Biochemist: Let's take the starting point first. The target is a DUF479 domain-containing protein from an Armatimonadota bacterium, and the binder is a 92-residue miniprotein.
Target: MNYLAHHFLARRSRPAGSADFCAGNLLPDLLAAGSDPRLRSVSESVGDLADGVRLHLATDKTFHGSAAFADTQKQANALLLSAPWATAPRRRFFVAHVLVELALDAHILHRFPDLPTDLYAALSQSLAGGLVAQAETLLGKSAPNLYATTTRFIESGFLRDYAAPEGLADSLTRVCHRAGVPNFETAADRETLAQVFDDFAPILAPFVPEMLPSISPVVVQ
Starting design: MIDFSNLSPEEFDDLGDEIFDLYFNGNEEKAEELFIDLLSVISKEFAKENKPVLTFMIRRIGNGAEALDLFKEKVGDDDDDDFDYYDDDFFF

Modelled complex:
Amino acid sequence: MNYLAHHFLARRSRPAGSADFCAGNLLPDLLAAGSDPRLRSVSESVGDLADGVRLHLATDKTFHGSAAFADTQKQANALLLSAPWATAPRRRFFVAHVLVELALDAHILHRFPDLPTDLYAALSQSLAGGLVAQAETLLGKSAPNLYATTTRFIESGFLRDYAAPEGLADSLTRVCHRAGVPNFETAADRETLAQVFDDFAPILAPFVPEMLPSISPVVVQ
Amino acid sequence: MIDFSNLSPEEFDDLGDEIFDLYFNGNEEKAEELFIDLLSVISKEFAKENKPVLTFMIRRIGNGAEALDLFKEKVGDDDDDDFDYYDDDFFF
């Protein structure tokens, strides 16, 4: 799942959850984005940050294993295959995966337009409260980039760009380029990608309830 | 039969798309067979450099013990207790 889907599920699981719980729920992705050590488990750790990480890992496992994700990825792949590209995108299976997750975040953003503000407030509060030191304790290692990465995440405000198909297209293009895949290099192909996001939104919408299940009974497994 | 001994980055991308096109079109057994063939011939260095993509592929192909054993052999098993392929996200 992408950032807004994770935060939405964190707030649904604990509506009054602490800043550290919300930050922990993004922590695996923030570490990865900064090229810090990967956080793969917090099995015996206690506290709100660890609880957030556990939710992140559990919801990713459930989401990526769901029939709804498989079905929507198949339909995203079909749209990518049939679109009128000047240069066909490489790694279309990867592009289809990213497309579904960005489109899900866009769907959530349209329903809950203040969700990025809520997330940024929680991350800012957790940073001020010693997020980096707590994260390094969970890792058992240094995370030298985490403060800077989390600050840039907040200050960029890029999650708000998901409100428009052009912003989604730009985001997917950046993901491809970070992966070393030179997709969507022309303005024409970026416009085509924006149209794919518009066409995909009504396809995704019926599957969203299945993709975002209630998590209250399965907090610790 | 595809010669996997000297895969270029573009040939790897084309092969990944072929595997997933088979999978999405209901040819799951052939998709798995082709993915196992890929894993059998790639070098350990190539597999480690492409771990995120190969992890993504194994999650989707729903492969049995053969594909998982080959993946662990090529990528390494020293820091993956149960090989959790849900921890590799493409959004970082």
How does the design sit?

Structural biologist: Nothing here comes from the bench: the structures and the effects of every swap are computed, so whether any of these designs binds is unknown. In the model, three parts of the binder touch the target. On helix 1, Asp13, Asp17 and Asp21 face the target's Arg91 and Arg92, Phe20 lies on its Phe93, and Phe24 lies over its Gln73, Lys74 and Asn77. On helix 3, Val53 and Phe56 also cover the target's Phe93. The C-terminal loop adds a run of aromatics, with Tyr86 against the target's His64, Phe90 against its Phe94, and Phe92 against its Ala33.

Biochemist: The first variant has tyrosine in place of Asp13, on helix 1. What happens?

Structural biologist: The modelled interaction gets weaker, so the starting design remains the working design. Asp13 forms a salt bridge with the target's Arg91. The tyrosine variant has no pose reliable enough to read new contacts from. The likely reason is charge: tyrosine is neutral and can't pair with an arginine as aspartate does.

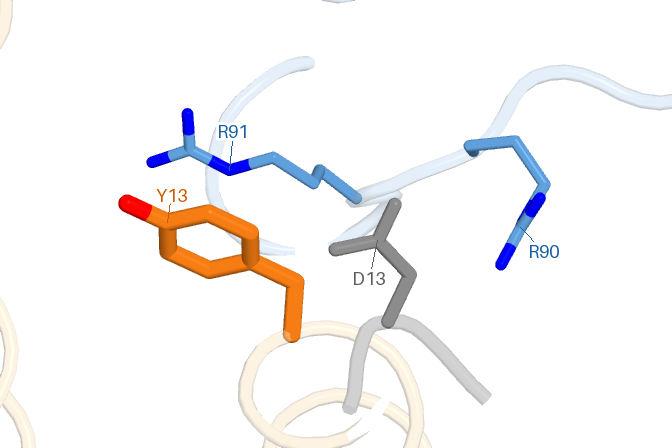
Close-up of tyrosine in place of Asp13, with the old side chain gray, the new one orange and the target's Arg90 and Arg91 blue. The close-ups each come from a single predicted structure, whose polar contacts are dashed; some don't hold up in repeat predictions, and the text doesn't count them.

Biochemist: Next, two swaps together: phenylalanine in place of Glu10 on helix 1, and arginine in place of Asp89 in the C-terminal loop.

Structural biologist: The predicted effect is negative, and neither swap is kept. Glu10 only grazes the target's Arg90, and Asp89 only grazes its Asp29. On paper, arginine suits Asp29 better than another acid does, while phenylalanine gives up a negative charge near Arg90. The variant's placement is uncertain, so the loss can't be assigned to either swap.

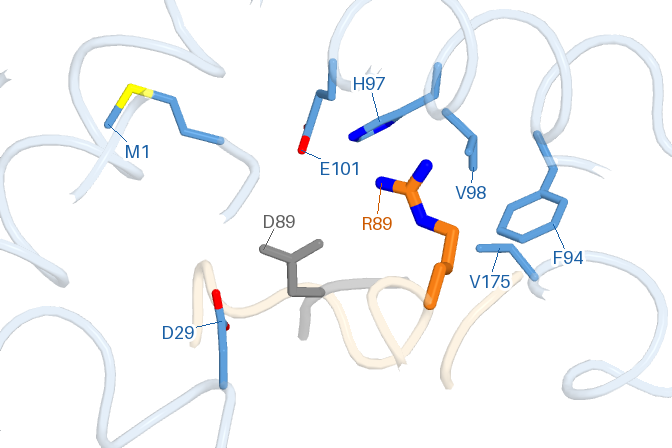
Close-up of arginine in place of Asp89, the variant laid onto the earlier design's pose, with the target's Asp29, Phe94, His97 and Glu101 among the residues drawn.

Biochemist: What about histidine in place of Phe20 on helix 1, with glutamine in place of Phe56 on helix 3?

Structural biologist: The modelled interaction gets much weaker, and the working design is unchanged. Both phenylalanines lie against the target's Phe93, and Phe56 also reaches its His97. No trustworthy arrangement emerges for the variant. Both replacements are more polar than phenylalanine, which probably suits this greasy patch poorly, though the two effects can't be separated.

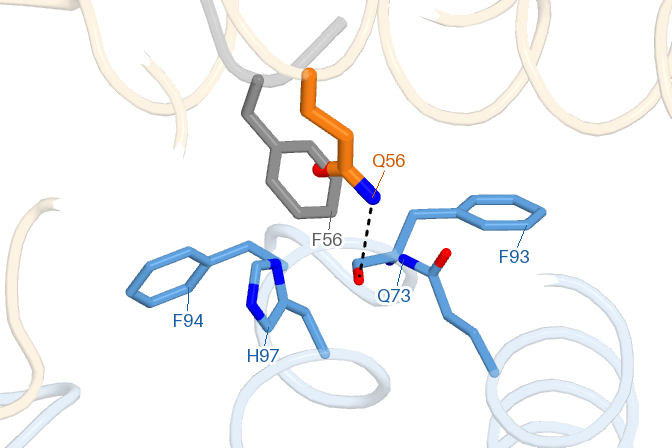
Close-up of glutamine in place of Phe56, with the target's Gln73, Phe93, Phe94 and His97 drawn.

Biochemist: Now a triple: tryptophan in place of Phe24 on helix 1, glutamic acid in place of Asp81 in the loop, and valine in place of Phe90 near the C-terminus.

Structural biologist: The predicted effect is positive, and all three swaps enter the working design. Trp24 keeps Phe24's contacts with the target's Gln73, Lys74 and Asn77, along with the backbone hydrogen bond to Lys74, and adds Phe93 and Ala96. Residue 81 touches nothing before or after. Val90 gives up Phe90's packing on the target's Phe94 for a light touch on Val175. The larger aromatic surface at 24 is the likeliest source of the gain, but the swaps aren't tested apart.

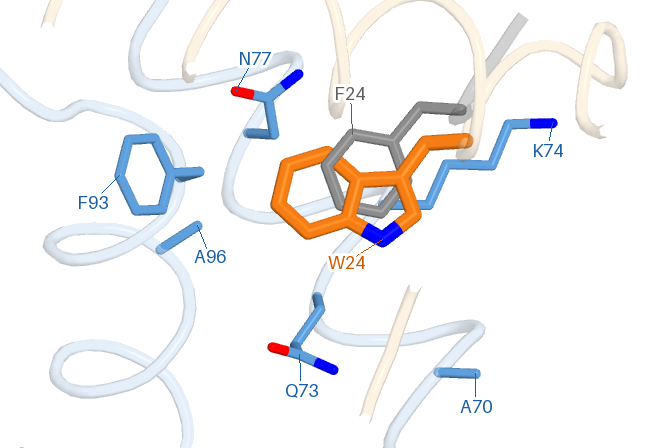
Close-up of tryptophan in place of Phe24, with the target's Ala70, Gln73, Lys74, Asn77, Phe93 and Ala96 drawn.

Biochemist: On that new working design, leucine in place of Pro9 and glutamic acid in place of Asp21, both on helix 1?

Structural biologist: The modelled interaction gets stronger again, and both swaps are carried forward. Glu21 keeps what Asp21 has, a hydrogen bond to the target's Asn77 and a salt bridge with its Arg92. Leu9 grazes Arg90 and Arg91, where Pro9 grazes only Arg90. Nearby, the binder's Asn25 gains a hydrogen bond to the target's Lys74. These changes are modest, and they don't show which swap matters.

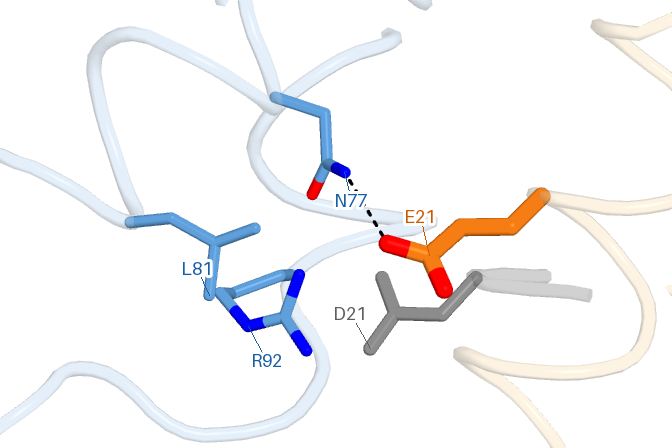
Close-up of glutamic acid in place of Asp21, with the target's Asn77, Leu81 and Arg92 drawn.

Biochemist: Then histidine in place of Trp24, aspartic acid in place of Asn25, and tryptophan in place of Phe83 in the loop.

Structural biologist: The predicted effect is strongly negative, and the working design stands. Trp24 covers five target residues, from Gln73 to Ala96, and Asn25 hydrogen-bonds to Lys74. Phe83 merely brushes the target's Arg38. The model can't place this variant dependably. Histidine is smaller and more polar than tryptophan, so lost apolar cover is a fair guess, but three swaps share the result.

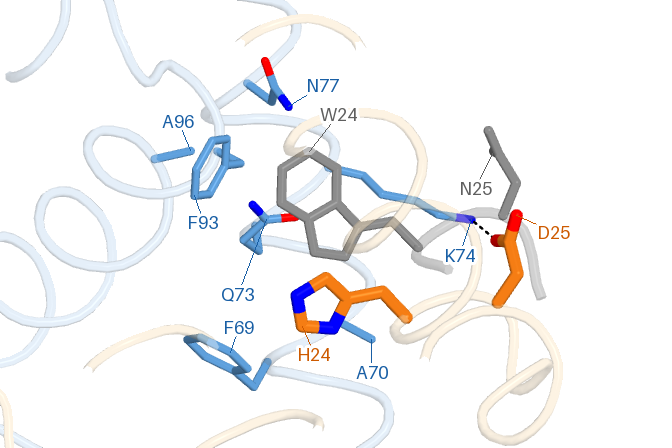
Close-up of histidine in place of Trp24 and aspartic acid in place of Asn25, with the target's Phe69, Ala70, Gln73, Lys74, Asn77, Phe93 and Ala96 drawn.

Biochemist: How does isoleucine in place of Leu9 do, alongside alanine in place of Met57 on helix 3 and glutamic acid in place of Asp87 in the loop?

Structural biologist: The modelled interaction gets much weaker, and none of the three is adopted. Met57 rests on the target's Phe93, Asp87 forms a salt bridge with its Arg38, and Leu9 makes only slight contact. The variant's own contacts are too uncertain to describe. Alanine is much smaller than methionine and would cover less of Phe93, which may be part of the cause. The other two swaps are conservative, yet they can't be cleared.

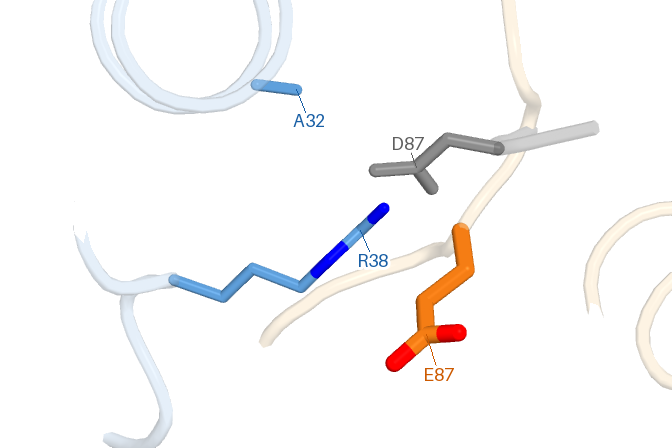
Close-up of glutamic acid in place of Asp87, with the target's Ala32 and Arg38 drawn.

Biochemist: Position 24 again: leucine in place of Trp24, with asparagine in place of Asp79 in the loop.

Structural biologist: The predicted effect is strongly negative, and Trp24 and Asp79 both stay. Trp24 has its broad contact with the target's Gln73, Lys74, Asn77, Phe93 and Ala96, whereas Asp79 has only a faint one with Arg40. The variant gets no dependable pose. Leucine is apolar but smaller and not aromatic, so it probably fills less of the site. Asp79 would have to be tested alone to divide the blame.

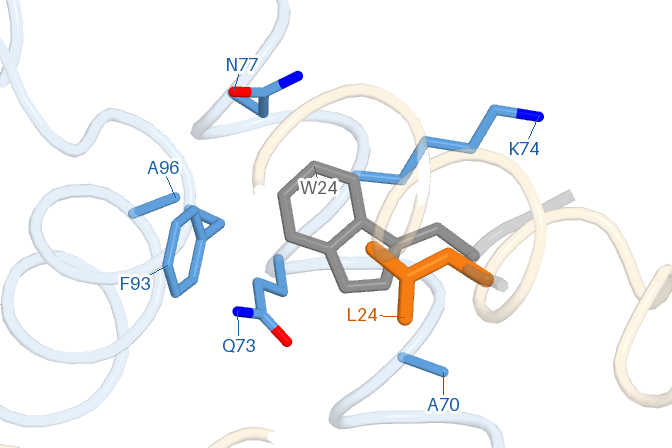
Close-up of leucine in place of Trp24, with the target's Ala70, Gln73, Lys74, Asn77, Phe93 and Ala96 drawn.

Biochemist: A single swap now: arginine in place of Gly16, on helix 1.

Structural biologist: The modelled interaction gets much weaker, and glycine is retained. Gly16 lies close to the target's Phe93 with hardly any contact, and the arginine variant can't be placed with confidence. The simplest inference is size: a helix running this near the target may have no room for a long side chain.

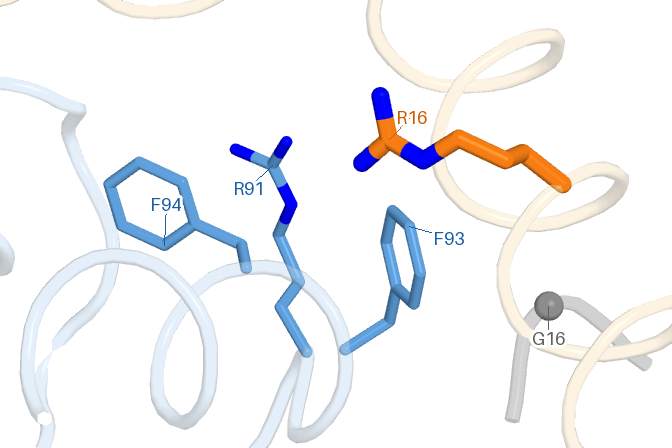
Close-up of arginine in place of Gly16, with the target's Arg91, Phe93 and Phe94 drawn.

Biochemist: And aspartic acid in place of Glu21, serine in place of Tyr85, and tyrosine in place of Phe91, the last two in the loop?

Structural biologist: The predicted effect is negative, and the working design is kept. Asp21 holds the same two contacts as Glu21, with the target's Asn77 and Arg92. Ser85 loses Tyr85's packing on Ala179, as expected of a small polar residue. Tyr91 now packs on Phe94, where Phe91 only skims Phe158. The pose also shifts: Asn25 loses its hydrogen bond to Lys74, while the backbone of Trp24 gains one. The loss belongs to the set as a whole.

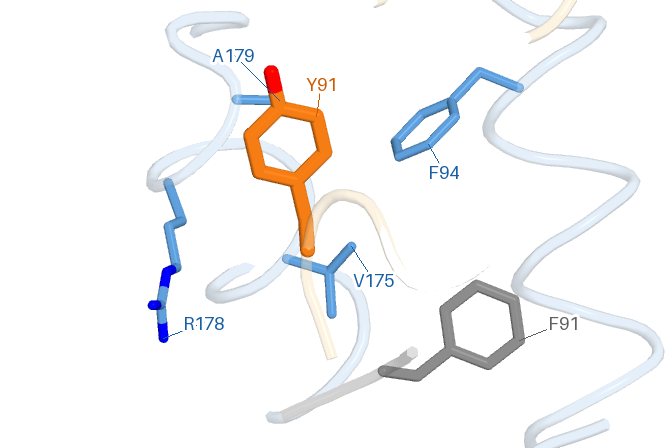
Close-up of tyrosine in place of Phe91, the old binder laid onto the new pose, with the target's Phe94, Val175, Arg178 and Ala179 drawn.

Biochemist: Three on helix 1: glutamine in place of Asp13, phenylalanine in place of Gly16, and glutamic acid in place of Asn25.

Structural biologist: The modelled interaction gets much weaker, and all three are dropped. Gln13 still lies on the target's Arg91 but loses the salt bridges Asp13 makes with Arg90 and Arg91. Phe16 finds no steady contact, and Glu25 loses Asn25's hydrogen bond to Lys74. The binder shifts, and Asp17 loses all its contacts with Arg92. New contacts at Phe56 and Arg60 don't make up for this. Lost charge pairing and a bulky residue 16 both fit the result, without being separable.

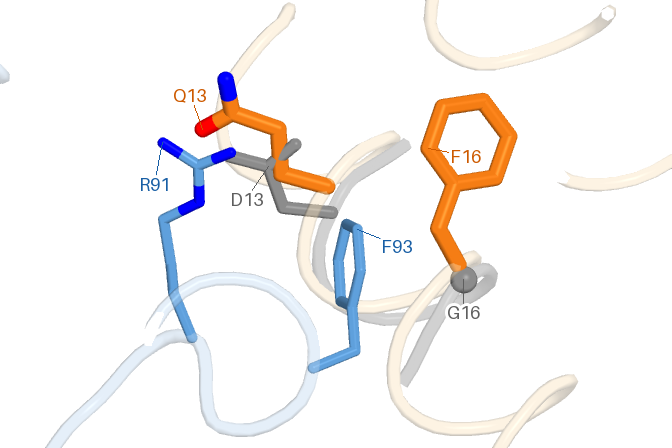
Close-up of glutamine in place of Asp13 and phenylalanine in place of Gly16, the old binder laid onto the new pose, with the target's Arg91 and Phe93 drawn.

Biochemist: Arginine in place of Leu9 and tyrosine in place of Phe12, again on helix 1?

Structural biologist: The predicted effect is strongly negative, so Leu9 and Phe12 remain. Both make slight contact at the target's arginines, Leu9 with Arg90 and Arg91, Phe12 with Arg91. No firm pose exists for the variant. Another positive charge beside two arginines is a plausible source of repulsion, though the tyrosine may contribute.

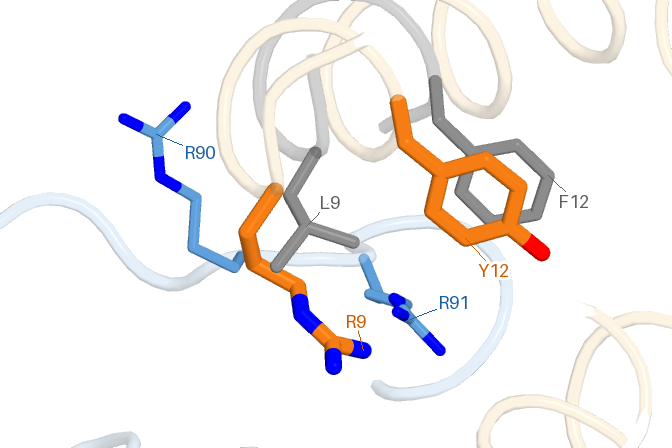
Close-up of arginine in place of Leu9 and tyrosine in place of Phe12, with the target's Arg90 and Arg91 drawn.

Biochemist: Here is asparagine in place of Asp79 by itself.

Structural biologist: The modelled interaction gets weaker, and Asp79 stays. Its faint contact with the target's Arg40 disappears in the variant. Losing a negative charge near an arginine may explain this, but so slight a contact is thin evidence. The drop is smaller than when leucine also replaces Trp24, which suggests that the leucine does harm of its own.

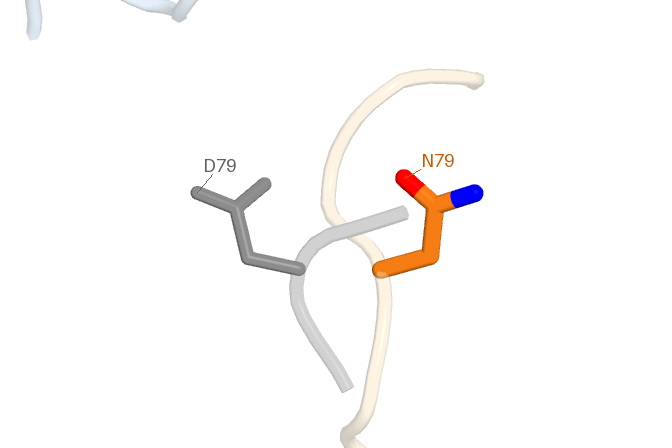
Close-up of asparagine in place of Asp79, the old binder laid onto the new pose, with no target residue close enough to be drawn.

Biochemist: Another triple: glutamic acid in place of Asp17, serine in place of Phe20, and glutamic acid in place of Phe92 in the C-terminal loop.

Structural biologist: The predicted effect is strongly negative, and the working design is untouched. Asp17 forms a salt bridge with the target's Arg92, and its side chain hydrogen-bonds to the backbone of Arg92 and Phe93. Phe20 covers Phe93, and Phe92 packs on Ala33 and Phe158. The variant's pose is unreliable. Two apolar contacts are given to polar or charged side chains, a likely cost, but the share due to residue 17 is unknown.

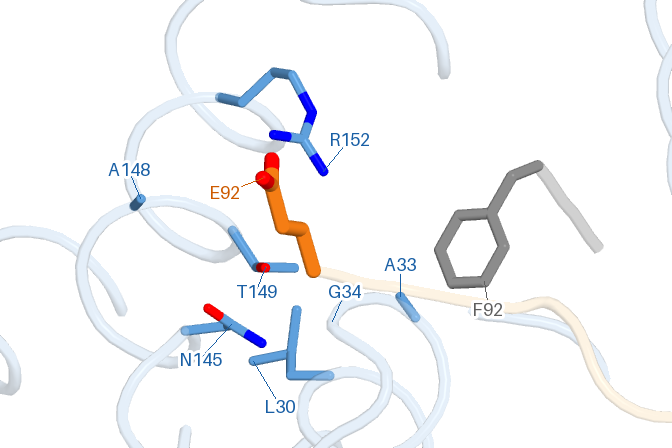
Close-up of glutamic acid in place of Phe92, the variant laid onto the earlier design's pose, with the target's Ala33, Thr149 and Arg152 among the residues drawn.

Biochemist: Phenylalanine in place of Tyr86, in the loop?

Structural biologist: The modelled interaction gets weaker, and tyrosine is kept. Phe86 still packs on the target's Phe94 and Ala179, but the hydrogen bond to Arg91 is gone. Since the two side chains differ only by a hydroxyl, that lost bond is the natural explanation.

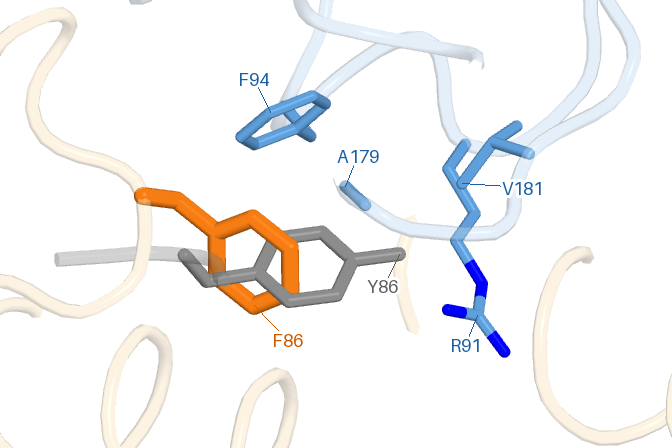
Close-up of phenylalanine in place of Tyr86, with the target's Arg91, Phe94, Ala179 and Val181 drawn.

Biochemist: Back to helix 1, with tyrosine in place of Gly16.

Structural biologist: The predicted effect is strongly negative, and Gly16 stays. The variant has no settled pose beside the target's Phe93. Tyrosine is uncharged, so charge alone can't explain both this result and the one with arginine. Bulk is the reason that fits both.

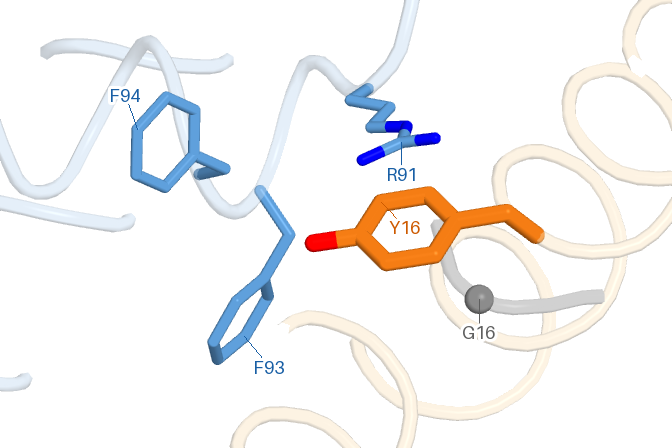
Close-up of tyrosine in place of Gly16, with the target's Arg91, Phe93 and Phe94 drawn.

Biochemist: And tyrosine in place of Asp17, alone?

Structural biologist: The modelled interaction gets much weaker, and Asp17 is retained. The aspartate has its salt bridge with the target's Arg92 and its hydrogen bonds to the backbone of Arg92 and Phe93. The tyrosine variant can't be placed reliably. A neutral side chain can't replace that salt bridge, which probably accounts for much of the loss.

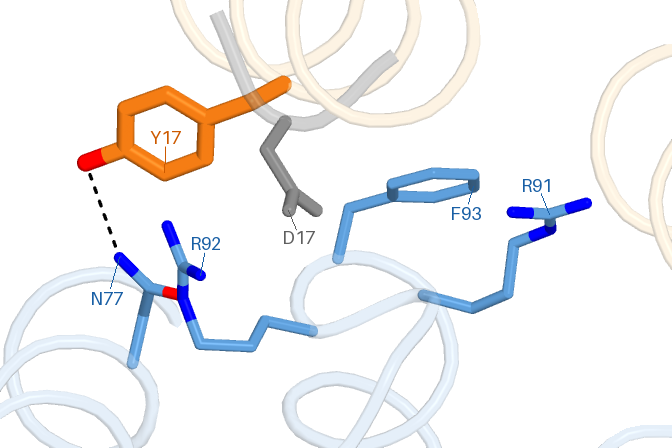
Close-up of tyrosine in place of Asp17, with the target's Asn77, Arg91, Arg92 and Phe93 drawn.

Biochemist: Valine in place of Leu22, on helix 1?

Structural biologist: The predicted effect is positive, and valine joins the working design. Neither Leu22 nor Val22 has a steady contact with the target, so the interface doesn't explain the gain directly. Elsewhere, the side chain of Tyr86 gains a hydrogen bond to the backbone of the target's Ala179. Two like-charge approaches also appear, Arg59 to Arg40 and Asp88 to Asp60, and these shouldn't help.

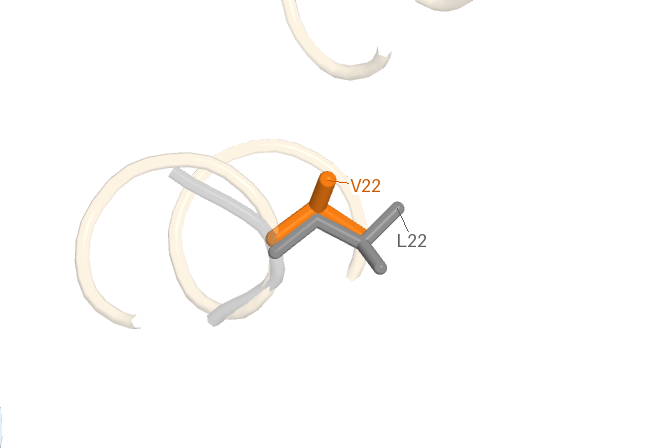
Close-up of valine in place of Leu22, with no target residue close enough to be drawn.

Biochemist: So which design comes out on top?

Structural biologist: The one with that valine. It carries Leu9, Glu21, Val22, Trp24, Glu81 and Val90, and its modelled interaction is much stronger than the starting design's.
Final design: MIDFSNLSLEEFDDLGDEIFEVYWNGNEEKAEELFIDLLSVISKEFAKENKPVLTFMIRRIGNGAEALDLFKEKVGDDDDEDFDYYDDDVFF

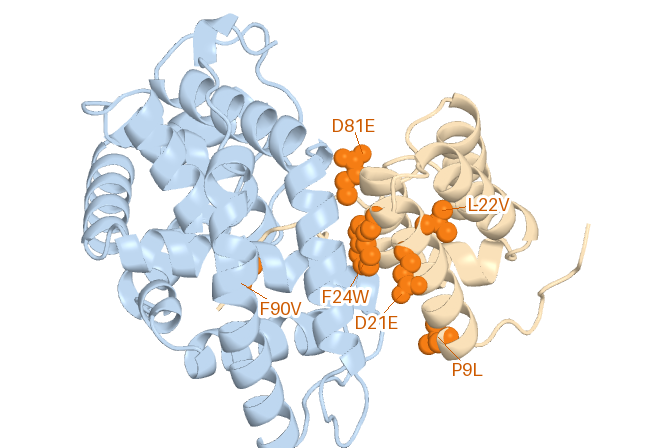
The whole final complex, with the target pale blue, the binder pale orange, and the side chains that differ from the start shown as orange spheres.

Biochemist: What does this target want from a binder?

Structural biologist: The predictions favor acids facing the target's arginines. Asp13 pairs with Arg90 and Arg91, and Asp17 with Arg92; tyrosine alone is unfavorable at either position. Position 21 also wants an acid, but aspartate and glutamate make the same contacts, and no variant isolates the choice.

Beside the acids, the target's Phe93 calls for apolar cover from Phe20, Val53, Phe56 and Met57. Polar swaps at 20 and 56 fare badly, though only in combination. Position 24 favors a large aromatic, and tryptophan reaches the most target residues. Histidine and leucine there belong to strongly negative variants, with other swaps present.

Biochemist: And the loop, and the things to avoid?

Structural biologist: In the loop, Tyr86 needs both its ring and its hydroxyl. Phe92 sits in an apolar spot that probably suits a charge poorly, although that swap isn't tested alone. Asp79 is worth keeping despite its faint contact, and Val22 is favored for reasons the contacts don't show.

Avoid large side chains at position 16, where arginine and tyrosine each fail alone in the predictions. Be wary of added positive charge near Arg90 and Arg91. Asp88 and Asp89 lie near acids on the target, which looks like a weakness, but the one variant with arginine at 89 is unfavorable and includes a second swap, so the remedy remains open.